Designing a minibinder against phage protein U

The target is phage protein U from Hyphomicrobiales, possibly a single domain of it. Its binding site consists mostly of strands and adjoining loops, which the third and fourth helices of an 82-residue minibinder face. All structures and binding effects here are predictions from computer-generated interfaces, not measurements.

Target sequence: MSTLISVGAAPLRLIGLNPQRLSHQSETRLPGRATFTGMDYQATGRGERLARIEVLTLPHVFGGLDALGWLEAHHLNQDPVTYFRLEANYLGRLLGQVVIRELYVDEERLHPFTGRGRMLTAELGLVFV

Starting binder: PGKELIEAYRKYLGGRYEEEIEELEELAEEIENAEEISEDVVEEAFFVAVYLKGRIPSKKAQDEADQAMFDFFNQIAAKKNQ

Co-folded model of the target and the binder:
């Protein structure tokens, strides 16, 4: 079983918007300030936490446009939503509340009758809040 | 564990989507009772659960539904990964 993901109300699954790449980035902020003796660092705890998800579908074969619609709505509204992952061993993970800060959609191989892309990819930039 | 998930969804959907809730209930029972878990059944249960969550009208209730999904699947994982 592949890993199952939801971002808010958008399910990301094999038959649909199929996850192709998952990445997670975390950093600690060490802001510096100049002093007469040099730079002074003040630990502020956690810096920005980011996640990136790349998905792909062949809409005519696997669908997934409803899930894309939810991703677009979440992105437009900028409301925090839940990032949930169900791993192959059935372990569920509540990864946290995220905002879809970036959503890139690429439609390729346009269908000659409908004008829709035969292949659709999307890339989500998530920020944990 | 599946009963708690279904009770949460019925509470938050206020009598709406009963056909979909019954489908989720059947899928959850199949997962709980199976000697060998079907990946297709788990994927469909997850899809229906996310679909129903999107119809819950409040963010707080949606978060509680997410917690109910977490509890259900992790109880299943604990039993199957003994």
């Amino acid at each position: 079983m592949s890993t199952l993901i939801s971002v808010g109300a958008a399910p990301l699954r094999l038959i649909g918007l199929n996850p192709q790449r998952l990445s997670h980035q975390s950093e600690t902020r060490l802001p510096g300030r100049a002093t007469f003796t040099g730079m002074d660092y003040q630990a502020t705890g956690r810096g920005e936490r980011l996640a990136r998800i790349e998905v792909l579908t062949l809409p005519h074969v696997f669908g997934g446009l409803d899930a894309l619609g939810w991703l677009e709505a979440h992105h437009l509204n900028q409301d925090p939503v839940t990032y949930f992952r169900l791993e192959a061993n059935y372990l569920g993970r509540l990864l946290g509340q995220v905002v879809i800060r970036e959503l890139y959609v690429d439609e390729e191989r346009l269908h000659p009758f409908t004008g829709r892309g035969r292949m659709l990819t999307a890339e989500l930039g998530l920020v944990f809040v | 564990p599946g009963k708690e998930l279904i009770e949460a969804y019925r509470k938050y959907l206020g009598g709406r989507y009963e056909e979909e809730i019954e489908e989720l209930e059947e899928l959850a029972e199949e997962i709980e009772n199976a000697e060998e878990i079907s990946e297709d059944v788990v994927e469909e249960a997850f899809f229906v659960a996310v679909y129903l969550k999107g119809r819950i009208p409040s963010k707080k209730a949606q978060d509680e539904a997410d917690q109910a999904m977490f509890d259900f699947f992790n109880q299943i994982a604990a039993k199957k990964n003994q």

Every substitution is in the binder, and each variant is compared with the reference, the best design so far.

Q: What happens when Phe46Gln, Asp63Ser and Phe70Asn are combined?

A: Predicted binding is far weaker, and the complex cannot be modelled reliably. In the reference, Phe46 lies against target Leu4, Ile5, Phe84 and Leu86, Phe70 meets target Gly92 and Leu94, and Asp63 only grazes the site. Polar amides may suit these hydrophobic surfaces poorly, but individual effects are unresolved.

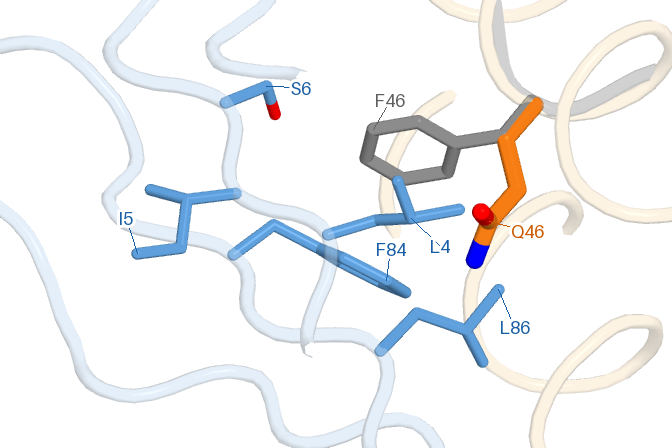
Phe46Gln, overlaid on the earlier design's pose near target Leu4, Ile5, Phe84 and Leu86, with the old side chain gray, the new one orange and the target's residues blue. Here and below, any dashes link polar atoms that lie close in one sampled model; only those that persist from model to model count as bonds in the text.

Q: How does Phe70Ala fare alone?

A: It outperforms in silico and becomes the reference. The alanine keeps target Leu94 and exchanges Gly92 for Phe84. A small side chain may let the fourth helix settle more comfortably against the target.

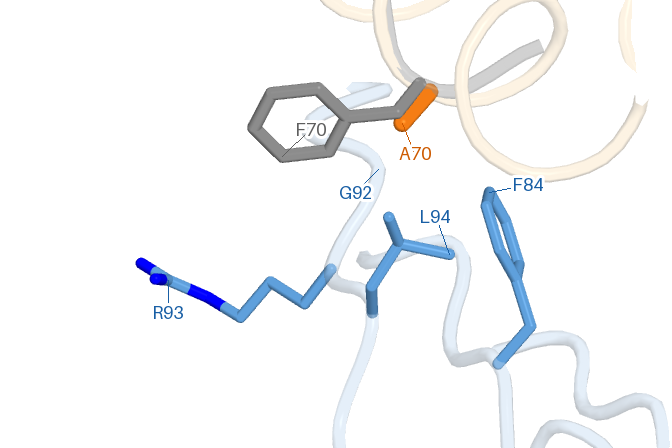
Phe70Ala near target Phe84, Gly92 and Leu94.

Q: What about Glu19Lys, Phe46Trp and Phe47Tyr?

A: Predicted affinity is higher, and all three carry forward. Trp46 gives up target Phe84 but keeps Leu4, Ile5 and Leu86 while reaching Ser6, Pro11 and Arg13. Tyr47 stays against target Pro11 and Arg13, and position 19 has no lasting contact either way. The broader tryptophan ring is a plausible contributor, though this variant does not isolate it.

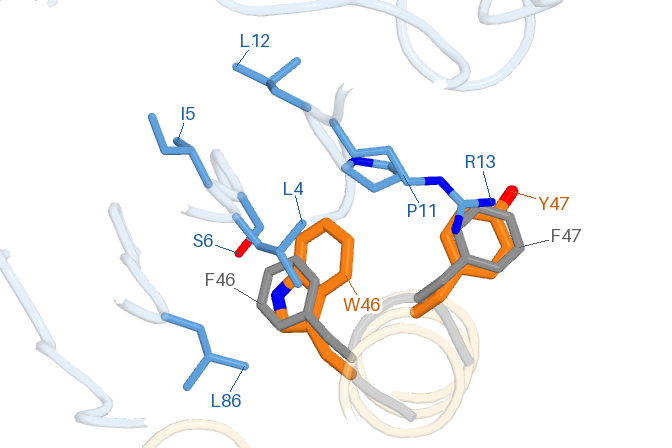
Phe46Trp and Phe47Tyr near target Leu4, Ile5, Ser6, Pro11, Arg13 and Leu86.

Q: What do Glu39Tyr, Tyr47Phe and Phe73Gln do together?

A: The variant ranks far worse, with no dependable binding arrangement. It removes the glutamate that hydrogen-bonds to the backbone of target Met1, the hydroxyl of Tyr47, and the ring resting on target Leu86. Any of these could matter.

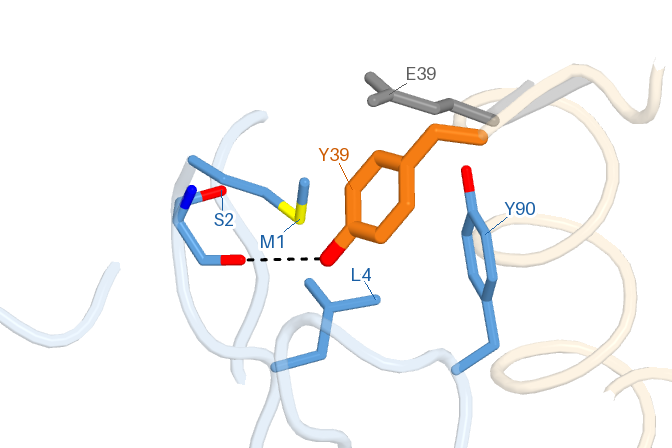
Glu39Tyr near target Met1, Leu4 and Tyr90.

Q: What is the effect of Glu43Trp, in the third helix?

A: It is predicted to be very harmful, and the binder's placement becomes uncertain. Glu43 lies against target Leu4 and forms a salt bridge with target Arg13. Tryptophan cannot supply that charge and may also be too bulky.

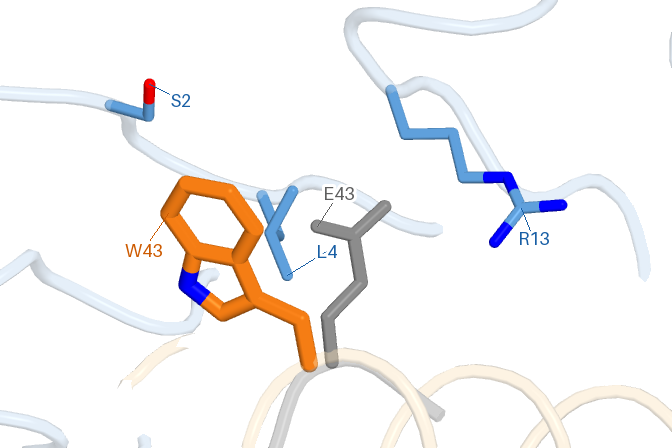
Glu43Trp near target Ser2, Leu4 and Arg13.

Q: How does the fourth helix respond to Gln67Trp, Phe73Ile and Ala77Gln?

A: This variant underperforms badly in silico. Trp67 rests on target Leu94, which glutamine only brushed, and Ile73 retains target Leu86. However, Gln77 keeps target Leu91 but loses Tyr90, and binder Asn74 loses its hydrogen bond to the backbone of target Gly92. The helix may be seated differently, with no one substitution clearly responsible.

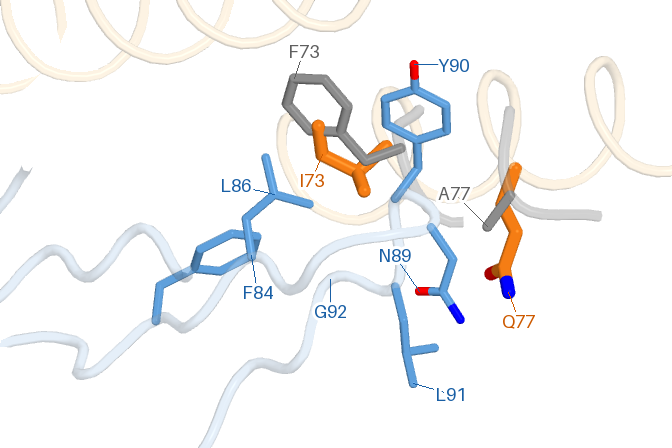
Phe73Ile and Ala77Gln near target Leu86, Tyr90, Leu91 and Gly92.

Q: And Glu43Thr?

A: Predicted affinity is much lower. Threonine still touches target Leu4, but the salt bridge disappears, and binder Val50 loses target Ala9. Since a small residue also fares poorly, bulk alone seems unlikely to explain this position's sensitivity.

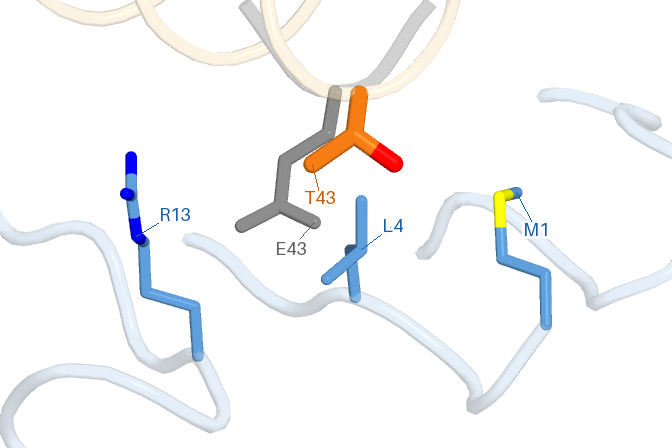
Glu43Thr near target Met1, Leu4 and Arg13.

Q: What if the charge is reversed with Glu43Arg?

A: It ranks worse, though by less than threonine or tryptophan. Arginine cannot replace the salt bridge to target Arg13, but it lies against target Met1 and Leu4. Its long, flexible chain may recover some packing.

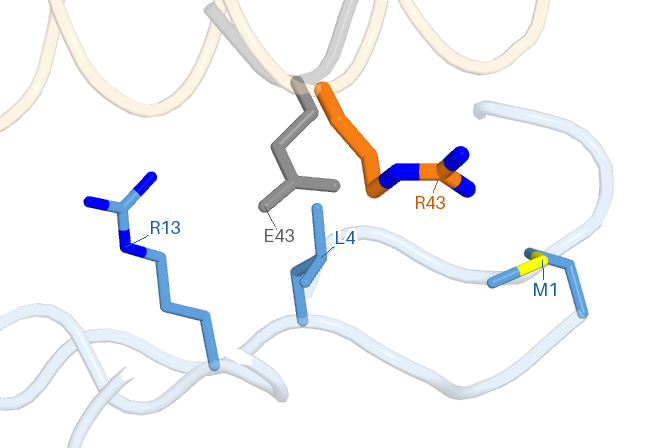
Glu43Arg near target Met1, Leu4 and Arg13.

Q: What comes of Lys3Glu, Ile56Leu and Lys80Ala?

A: Predicted binding is stronger, making this the reference. Positions 3 and 56 have no persistent target contact before or after, and Ala80 touches target Tyr90 as lysine did. Binder Glu39 gains contact with that tyrosine, while Asn74 loses packing against target Gly92. These small shifts do not clearly explain the gain.

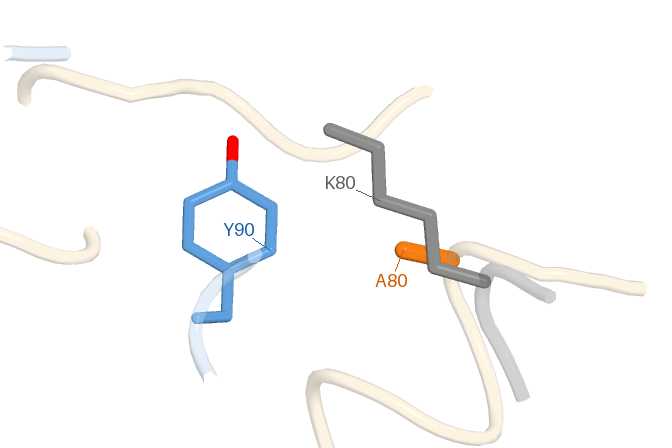
Lys80Ala beside target Tyr90.

Q: Where do Lys59Asn, Phe73His and Ile76Val leave the design?

A: It ranks much worse. The shorter Asn59 loses lysine's contact with target Pro80 and its hydrogen bond to target Gln97. His73 touches target Phe84 as well as Leu86, but puts a polar ring on a hydrophobic patch, while Val76 keeps target Tyr90. Lost reach and added polarity could both contribute.

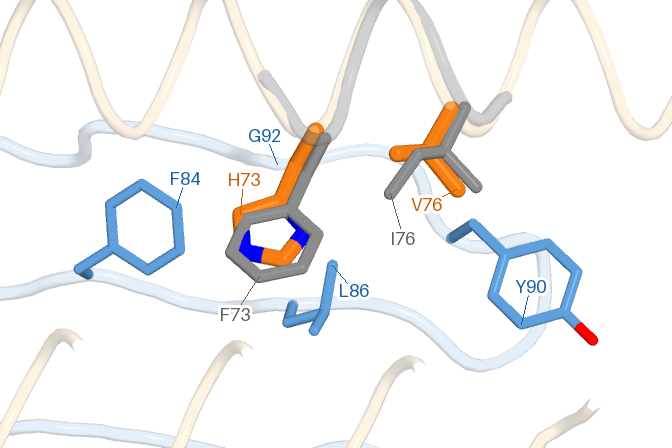
Phe73His and Ile76Val near target Phe84, Leu86 and Tyr90.

Q: What does Phe73Val do by itself?

A: Predicted binding is much weaker. Valine touches target Phe84 instead of Leu86, and binder Ala77 loses target Leu91. Being hydrophobic is apparently not enough here, and phenylalanine's size and flat shape probably matter.

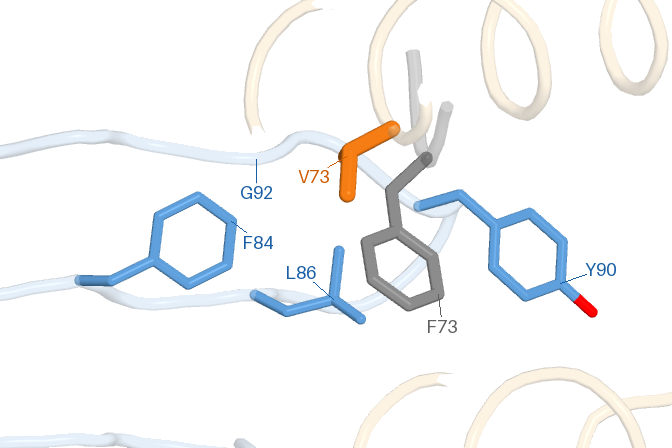
Phe73Val near target Phe84, Leu86 and Tyr90.

Q: How do Glu43Tyr, Trp46Val and Ile76Met perform?

A: They underperform severely in silico, yielding no trustworthy complex. The variant removes the acid paired with target Arg13, shrinks the ring spanning target Leu4 to Leu86, and alters a neighbor of target Tyr90. Losing Glu43 could be enough, but the effects cannot be separated.

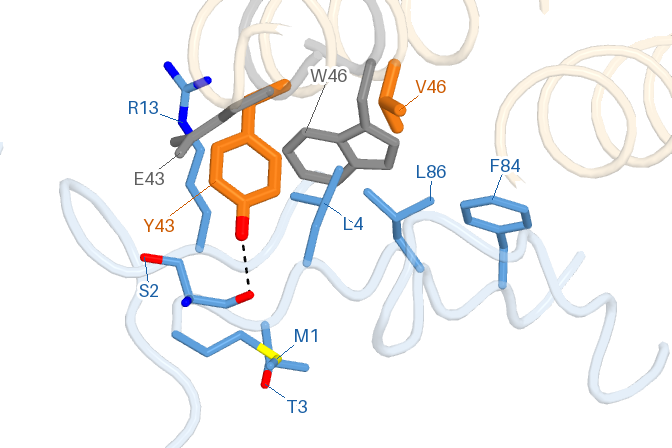
Trp46Val and Glu43Tyr near target Leu4, Arg13, Phe84 and Leu86.

Q: What if Glu43Tyr comes with Asp66Ser and Asn74His?

A: Predicted affinity is far lower, and the binder finds no convincing placement. In the reference, these positions provide the salt bridge to target Arg13 and hydrogen bonds to target Thr82 and the Gly92 backbone. Changing them together may remove too much polar anchoring.

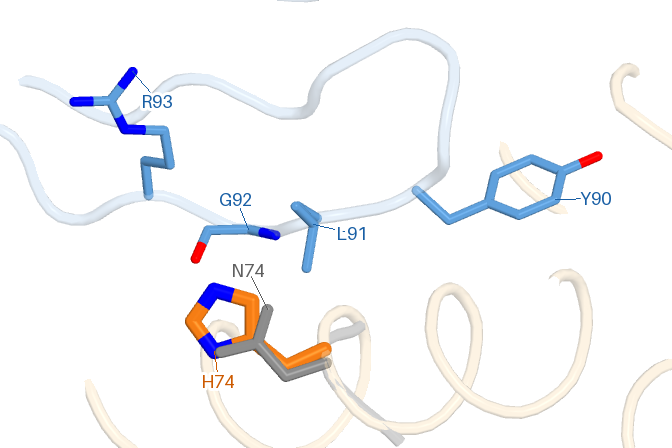
Asn74His, overlaid on the earlier design's pose near target Tyr90, Leu91 and Gly92.

Q: What does one extra carbon do in Val42Ile?

A: The substitution is predicted to be harmful. Both residues sit against target Met1 and Tyr90, so the contacts offer no explanation, although the space may simply fit valine better.

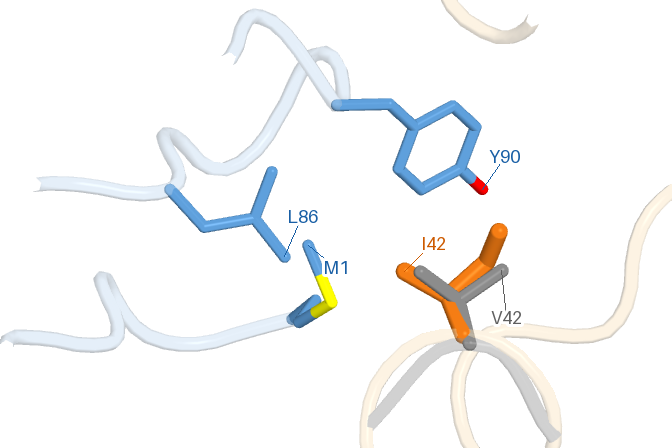
Val42Ile near target Met1, Leu86 and Tyr90.

Q: What follows from Asp66Leu?

A: The variant ranks far worse, and its interface cannot be reliably placed. Binder Asp66 lies against target Thr82 and hydrogen-bonds to it. Leucine is similar in size but cannot make that bond, suggesting that this spot needs a polar partner.

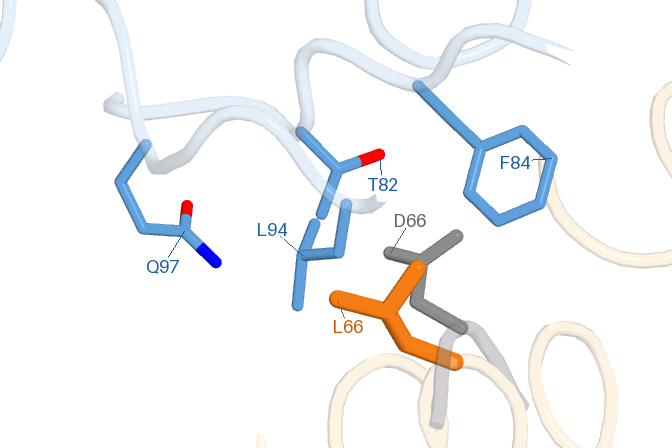
Asp66Leu near target Thr82, Phe84, Leu94 and Gln97.

Q: How does the reversal Trp46Phe compare?

A: Predicted binding is weaker. Phenylalanine keeps target Leu4, Ile5 and Leu86 and picks up Ser6 and Phe84, but no longer reaches Pro11 or Arg13. Binder Lys59 also loses target Pro80. This isolated change supports tryptophan, probably because its larger ring bridges more of the site.

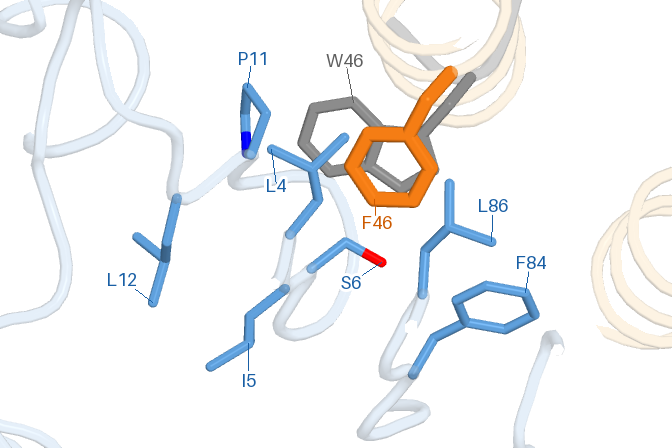
Trp46Phe near target Leu4, Ile5, Pro11, Phe84 and Leu86.

The best design carries Lys3Glu, Glu19Lys, Phe46Trp, Phe47Tyr, Ile56Leu, Phe70Ala and Lys80Ala. It ranks far better than the starting binder and has a confidently modelled interface, in which binder Tyr47 also hydrogen-bonds to the target's own Asp66.

Final binder: PGEELIEAYRKYLGGRYEKEIEELEELAEEIENAEEISEDVVEEAWYVAVYLKGRLPSKKAQDEADQAMADFFNQIAAKANQ

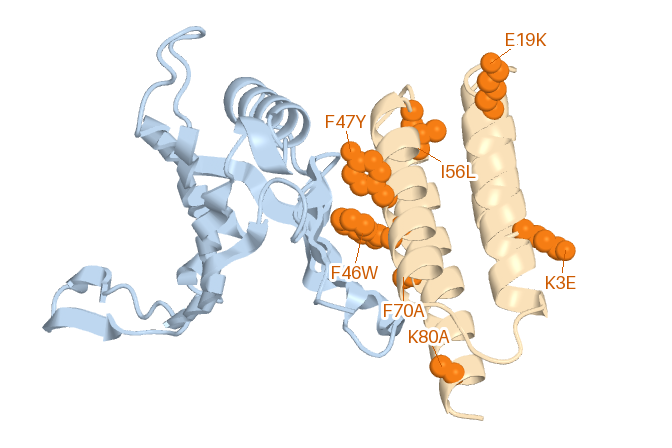
The final complex, with the target pale blue, the binder pale orange and side chains that differ from the start as orange spheres.

For this target, the predictions favor an aromatic core: tryptophan at binder position 46, spanning target Leu4, Pro11 and Leu86, and phenylalanine at 73, also on Leu86. They favor small side chains nearby, with alanine at 70 against target Leu94 and valine at 42 against target Met1 and Tyr90. Around that core, they favor Glu43 paired with target Arg13 and Asp66 bonded to target Thr82. Binder Glu39, Lys59 and Asn74 add hydrogen bonds, though none is tested alone. The changes to avoid are shrinking the core rings, enlarging positions 42 or 70, and replacing the acids at 43 or 66 with side chains that cannot keep their polar interactions.